User: The target is a bacterial outer membrane lipoprotein-sorting protein, or possibly one domain of it. Where does the starting minibinder sit on it?

Target: MKFWCLALLLFFSSHAQAQTPGNPDTNISLSQILDRMMARNEVQQRKLLEFRAQRKFYAINSRFKTDSTMHVQTTFRRPDEMQSTVTSQEGSKLIRSRVFDRILEAESETHTRKAKQLVDIIPANYSFQLEGSEECNGRACFHLTISPKRRDKYSLDGEVWIDAEDYSIVRIHGSPAKRPSFWTLHTEIDRRYRKINDMWLPDRLDSSSNILIAGQSVLSIEYSYESVQTATEDRKN

Starting minibinder: DDDEESDETQLIKLKILIKLNKILNKAEEKERKGEGGEENKRRIKKVKEIMMNIIFVNDTKRLPFFLI

Advisor: Its two helices lie against a site built from target loops, helices and strands, where aromatic and aliphatic side chains mix with lysines and arginines. All structures and outcomes here are computed predictions, not experimental measurements.

User: What does K48M/F56Y do to the binder?

Advisor: In helix 2, K48 rests against target F64 and hydrogen-bonds to its backbone, while F56 contacts target L94 and R98. The candidate scores level with the start, which remains the current lead. M48 keeps the packing without the bond, and Y56 meets target R98 and V99 and hydrogen-bonds to S217, perhaps compensating.

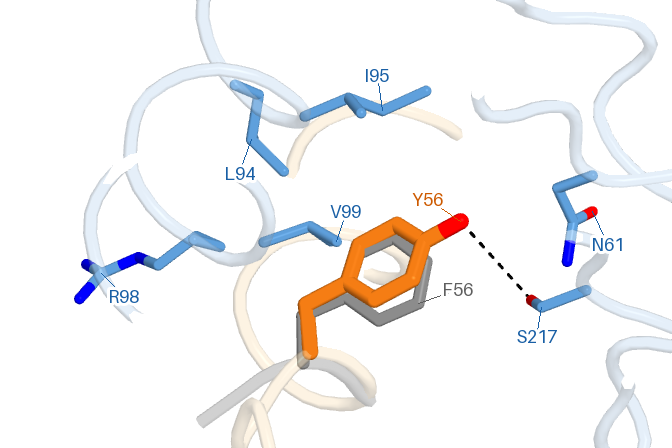
F56Y near target R98, V99 and S217, with the old side chain gray, the new one orange and target residues blue. Dashes in these pictures mark polar contacts in a single prediction; the text follows the consensus of the predictions, so the two can differ.

User: And E4V/L67N?

Advisor: E4, in the opening loop, forms a salt bridge with target K178, and the backbone of L67 bonds to target R191. The result is about even, so neither edit is kept. V4 has no lasting contact and N67 only grazes the target, suggesting that neither original side chain is essential.

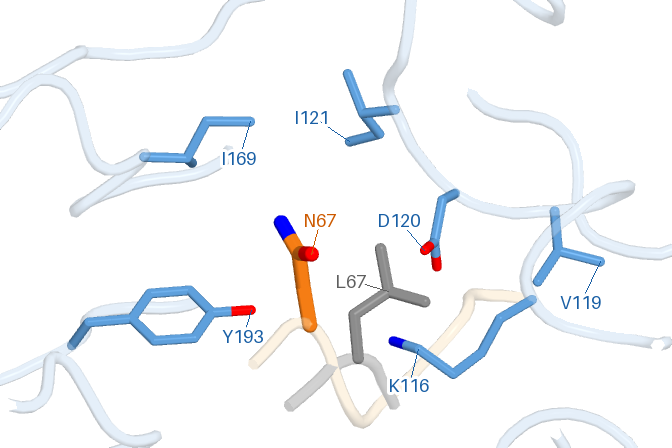
L67N with target K116, D120, I169 and Y193.

User: What about L17F/M52R?

Advisor: L17, in helix 1, leans on target W183, and M52 nestles among target F64, T66, L94 and I95. This candidate scores far below the current lead. No reliable pose emerges, so contacts cannot explain it. A charge in that greasy patch or crowding from the new ring could be responsible.

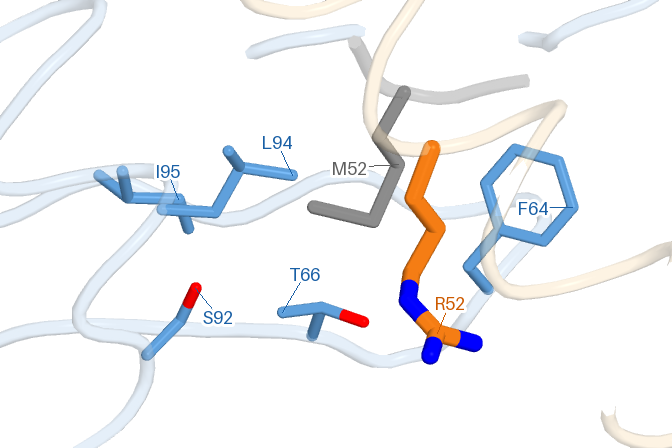
M52R with target F64, T66, L94 and I95.

User: How does K13R/L67P fare?

Advisor: K13 lies against target W183, and L67 has its backbone bond to target R191. It roughly ties with the current lead and is set aside. R13 preserves the tryptophan contact, plausibly because arginine also has a long aliphatic stem, while P67 only brushes target K116 and P202.

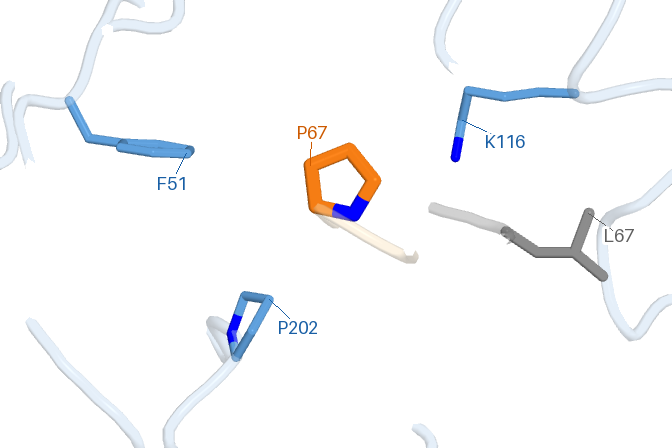
L67P near target K116 and P202, with the old binder laid onto the new pose.

User: What happens with E49Y/D59T?

Advisor: E49 skims target L94, and D59 has no consistent partner. The score hardly moves, and the current lead stays. Y49 now rests on target L94 and T59 makes only faint contacts. Losses elsewhere, including binder D3's salt bridge to target K153, may cancel any gain.

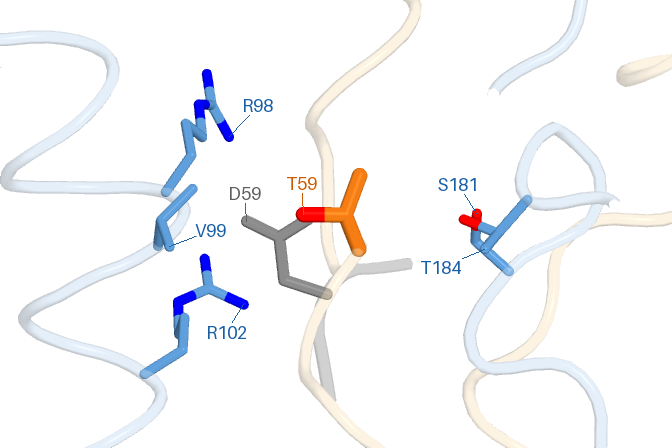
D59T with target R98, V99, S181 and T184.

User: And N21D/N25A?

Advisor: Both helix 1 asparagines hydrogen-bond to target R63, and N21 also touches target I213. The pair scores on a par with the current lead and is not adopted. D21 forms a salt bridge with that arginine, which may offset the bond that alanine cannot make.

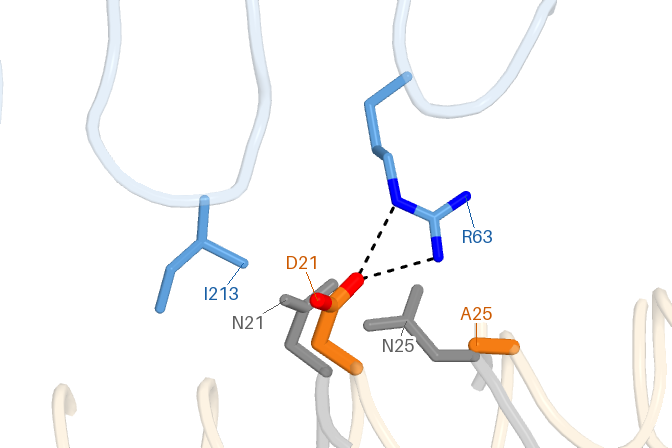
N21D/N25A with target R63 and I213.

User: What comes of L17T/M51K?

Advisor: L17 contacts target W183, and M51 contacts target F64. The score falls far below the current lead's, with no dependable placement of the binder. Polar or charged side chains probably suit these aromatic partners poorly, though the two edits cannot be separated.

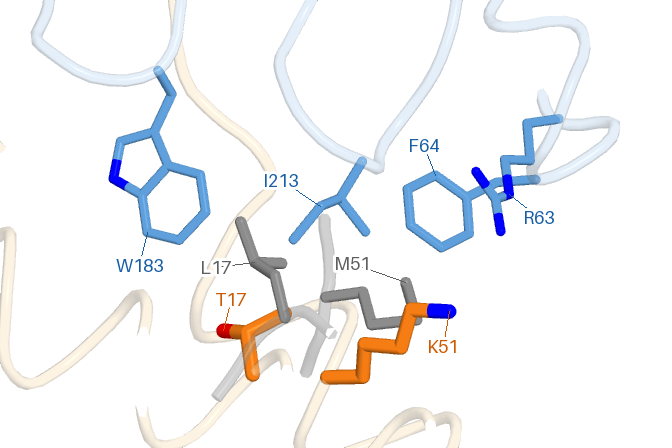
L17T/M51K with target F64 and W183.

User: How about L14Y/K48I?

Advisor: L14 sits against target F182 and L212, while K48 touches target F64 and bonds to its backbone. This is another near tie, leaving the current lead in place. Y14 keeps both partners and adds target I213, and I48 retains only the packing. Both positions seem tolerant of other hydrophobic shapes.

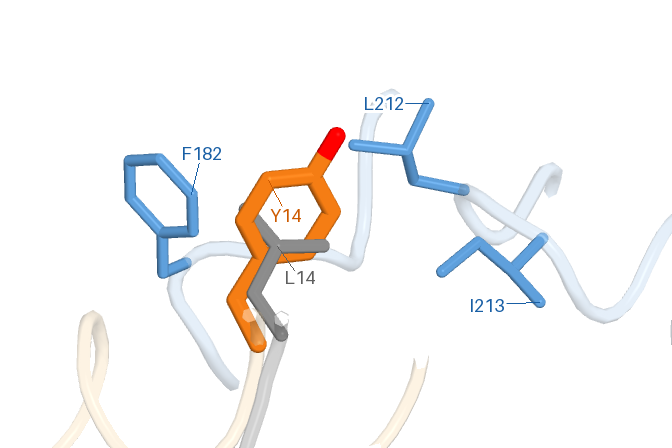
L14Y with target F182, L212 and I213.

User: What does M51Q/N58H do?

Advisor: M51 lies on target F64, and N58 lightly touches target P180, S181 and W183. The candidate scores far below the current lead. Q51 still meets target F64, H58 finds no stable partner, and binder R62 comes near the like charge of target K178. That repulsion, or a polar amide against the aromatic ring, might contribute.

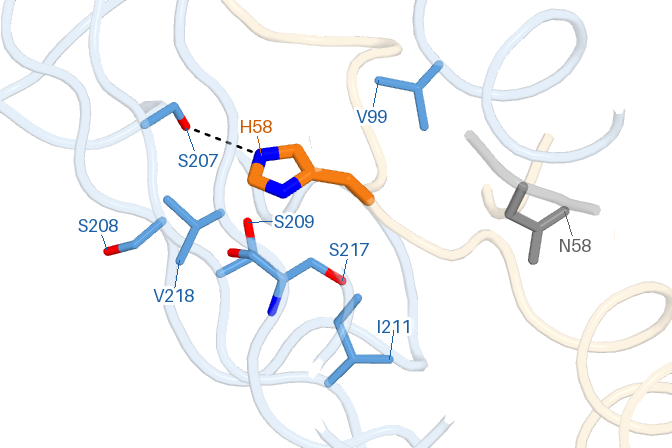
N58H near target V99, S209 and I211, with the old binder laid onto the new pose.

User: And D3L/I54M?

Advisor: D3 pairs with target K153, and I54 only just reaches target W183. They score about level with the current lead, so neither edit is retained. The pose shifts, L3 loses the salt bridge and M54 stays marginal. New packing elsewhere, such as binder F56 on target I211, may balance the loss.

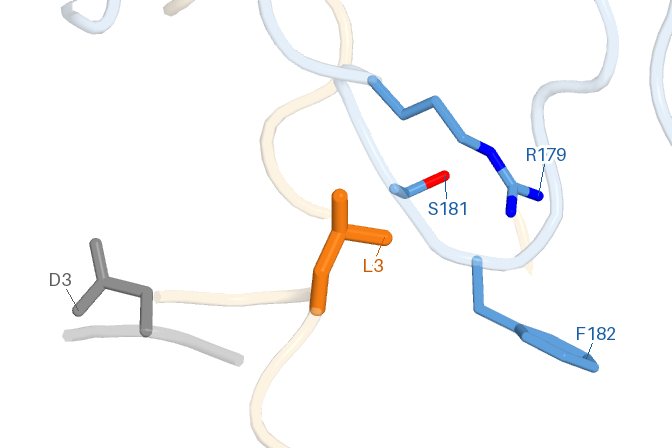
D3L with target R179, S181 and F182, with the old binder laid onto the new pose.

User: What about E4D/R62Y?

Advisor: E4 bridges to target K178, and R62 rests on target P180. There is no real change in score, and the current lead stands. D4 keeps the bridge, while Y62 spreads over target K153, P176, K178, R179 and P180. The contacts do not explain why this wider footprint earns nothing.

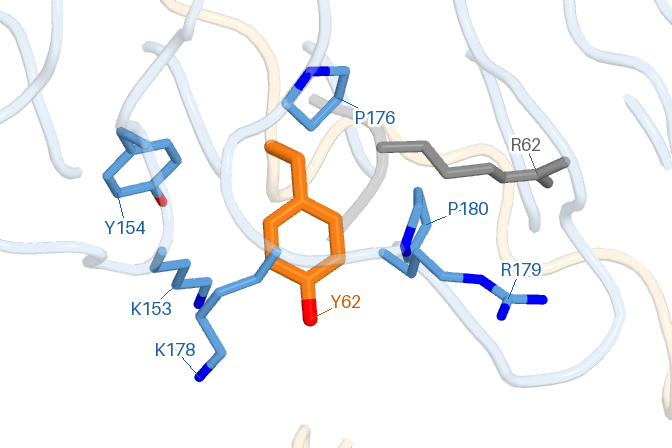
R62Y near target K153, P176 and P180, with the old binder laid onto the new pose.

User: How does L14S/D59F compare?

Advisor: L14 contacts target F182 and L212, whereas D59 has no regular contact. It scores even with the current lead and is not carried forward. The small S14 largely lets go, and F59 settles against target V99, S209, S217 and L219, possibly trading one patch of packing for another.

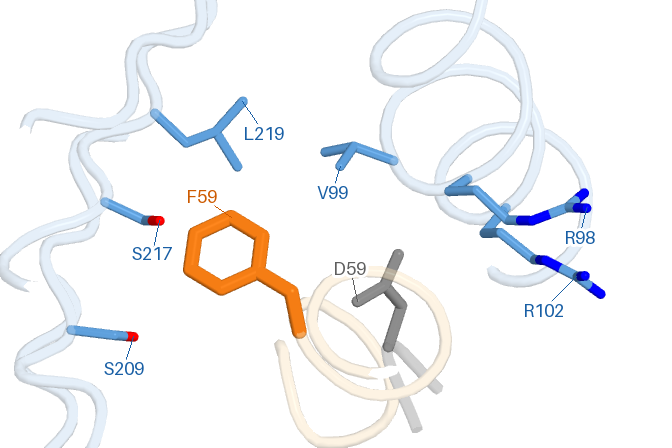
D59F with target V99, S209, S217 and L219.

User: And N53D/N58R?

Advisor: N53 touches target L94 and hydrogen-bonds to R98, while N58 grazes target P180, S181 and W183. This candidate scores above the current lead and replaces it. D53 makes a salt bridge with target R98. R58 bonds to the backbone of target P180 and lies along S181 and W183. Complementary charge and longer reach are plausible reasons, but neither edit is tested alone.

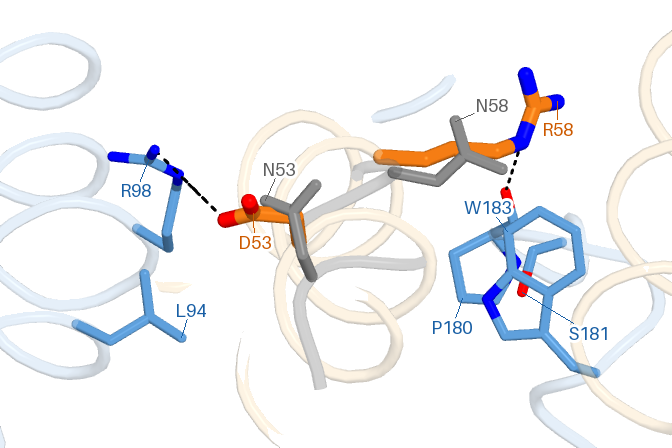
N53D/N58R with target R98, P180, S181 and W183.

User: What happens with L17P/M52Q?

Advisor: L17 meets target W183, and M52 meets target F64, T66 and L94. The pair scores below the current lead and is dropped. In a shifted pose, P17 keeps its partner and Q52 hydrogen-bonds to target T66, but binder D7, Q10 and L11 lose contacts with target F182. Proline may distort helix 1, and glutamine may be too polar for its patch.

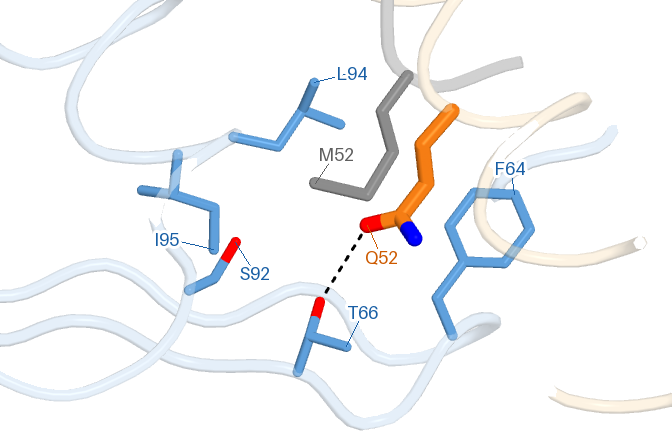
M52Q with target F64, T66 and L94.

User: How about P64A/I68M?

Advisor: P64, late in helix 2, sits among target Y154, L156, P176 and I189, and the terminal I68 brushes target P202. Scoring above the current lead, this candidate takes its place. The pose shifts, leaving A64 in slight contact with target A106 and M68 against target A106 and E107. Removing proline may let the helix end resettle, or flexible methionine may fit better.

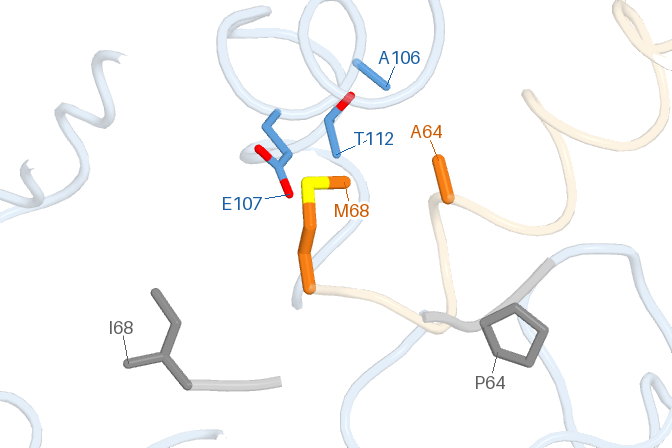
P64A/I68M near target A106 and E107, with the old binder laid onto the new pose.

User: What comes of F56L/M68F?

Advisor: F56 now contacts target N61, F64, V99 and I211, and M68 contacts target A106 and E107. The score is about the same, so the current lead holds. L56 retains only target V99, while F68 keeps both partners and adds a backbone bond to target R191. Both positions appear to accept another hydrophobic residue.

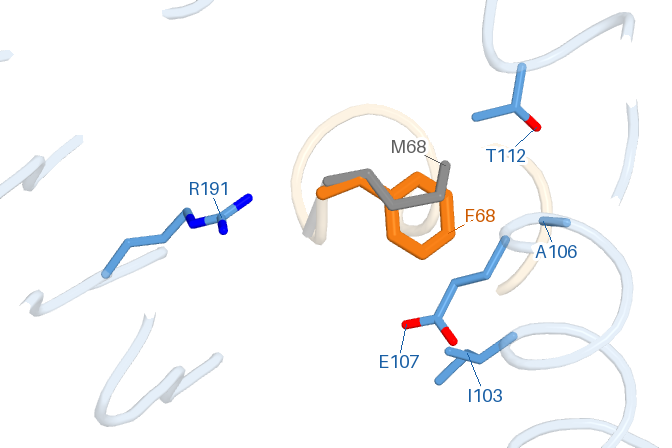
M68F with target A106, E107 and R191.

User: And L17I/K45F?

Advisor: L17 rests on target W183, and K45, in helix 2, has no persistent contact. The candidate scores above the current lead, and both edits are carried forward. I17 reaches target I213 as well as W183, and F45 covers target L94. Added hydrophobic packing from either or both is the likely reason.

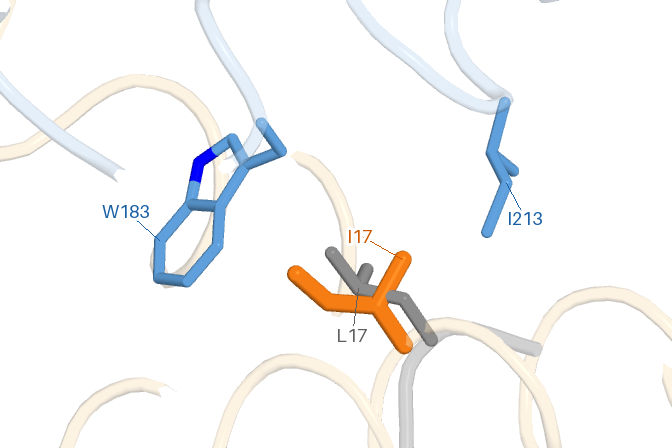
L17I with target W183 and I213.

User: What does E49Q/D53Y do?

Advisor: E49 touches target L94 and forms a salt bridge with R98, while D53 bridges to target R98 and R102. It scores far below the current lead. Q49 scarcely reaches target L94, and Y53 lies on target L94 and R98 without any bridge. Removing both negative charges beside these arginines probably accounts for the drop, though contacts with target F182 are also lost.

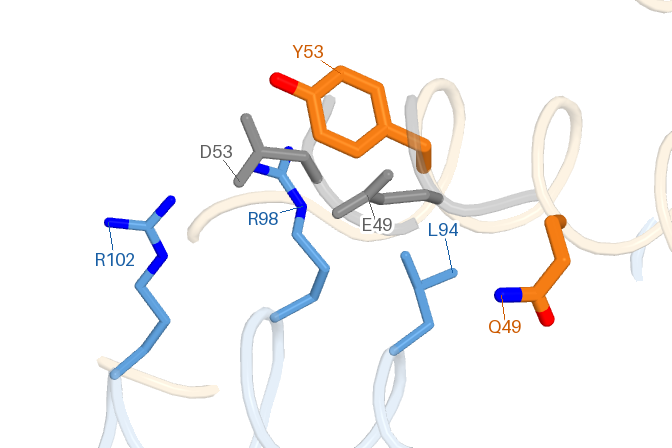
E49Q/D53Y with target L94, R98 and R102.

User: Which design is best overall?

Advisor: The one carrying L17I/K45F/N53D/N58R/P64A/I68M, which scores far above the start and has a confidently predicted interface.

Its sequence: DDDEESDETQLIKLKIIIKLNKILNKAEEKERKGEGGEENKRRIFKVKEIMMDIIFVRDTKRLAFFLM

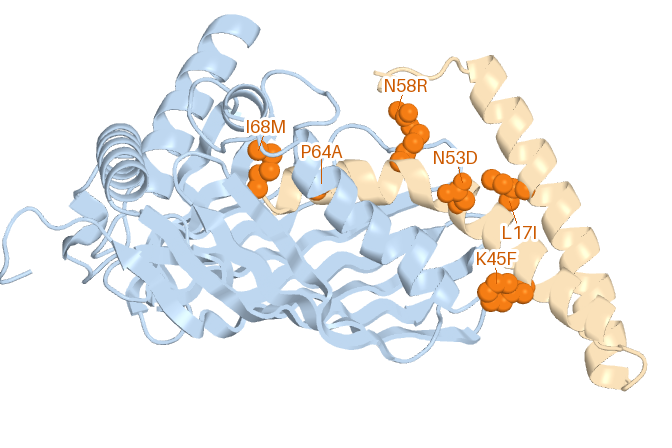
The whole final complex, with the target pale blue, the binder pale orange and side chains that differ from the start as orange spheres.

User: What does this target want from a binder?

Advisor: The predictions favor a hydrophobic center. Binder I17 and I55 cover target W183 and nearby isoleucines, while binder F45, M51, M52 and F56 together cover target F64, L94 and V99. The binder's tail, from L63 to M68, adds nonpolar packing and backbone bonds to target R191.

Around this center, they favor acids at binder positions 49 and 53, facing target R98 and R102, and a long hydrogen-bond donor at binder position 58, reaching the backbone of target P180. Polar binder residues N21, N25 and E28 surround target R63.

They disfavor removing both of those acids, and every candidate with a polar or charged residue at binder position 51 or 52 scores lower. Phenylalanine, threonine and proline at binder position 17 are also suspect, although each comes paired with one of those methionine edits. The opening loop's salt bridges look more dispensable, and extra contact alone does not ensure stronger predicted binding.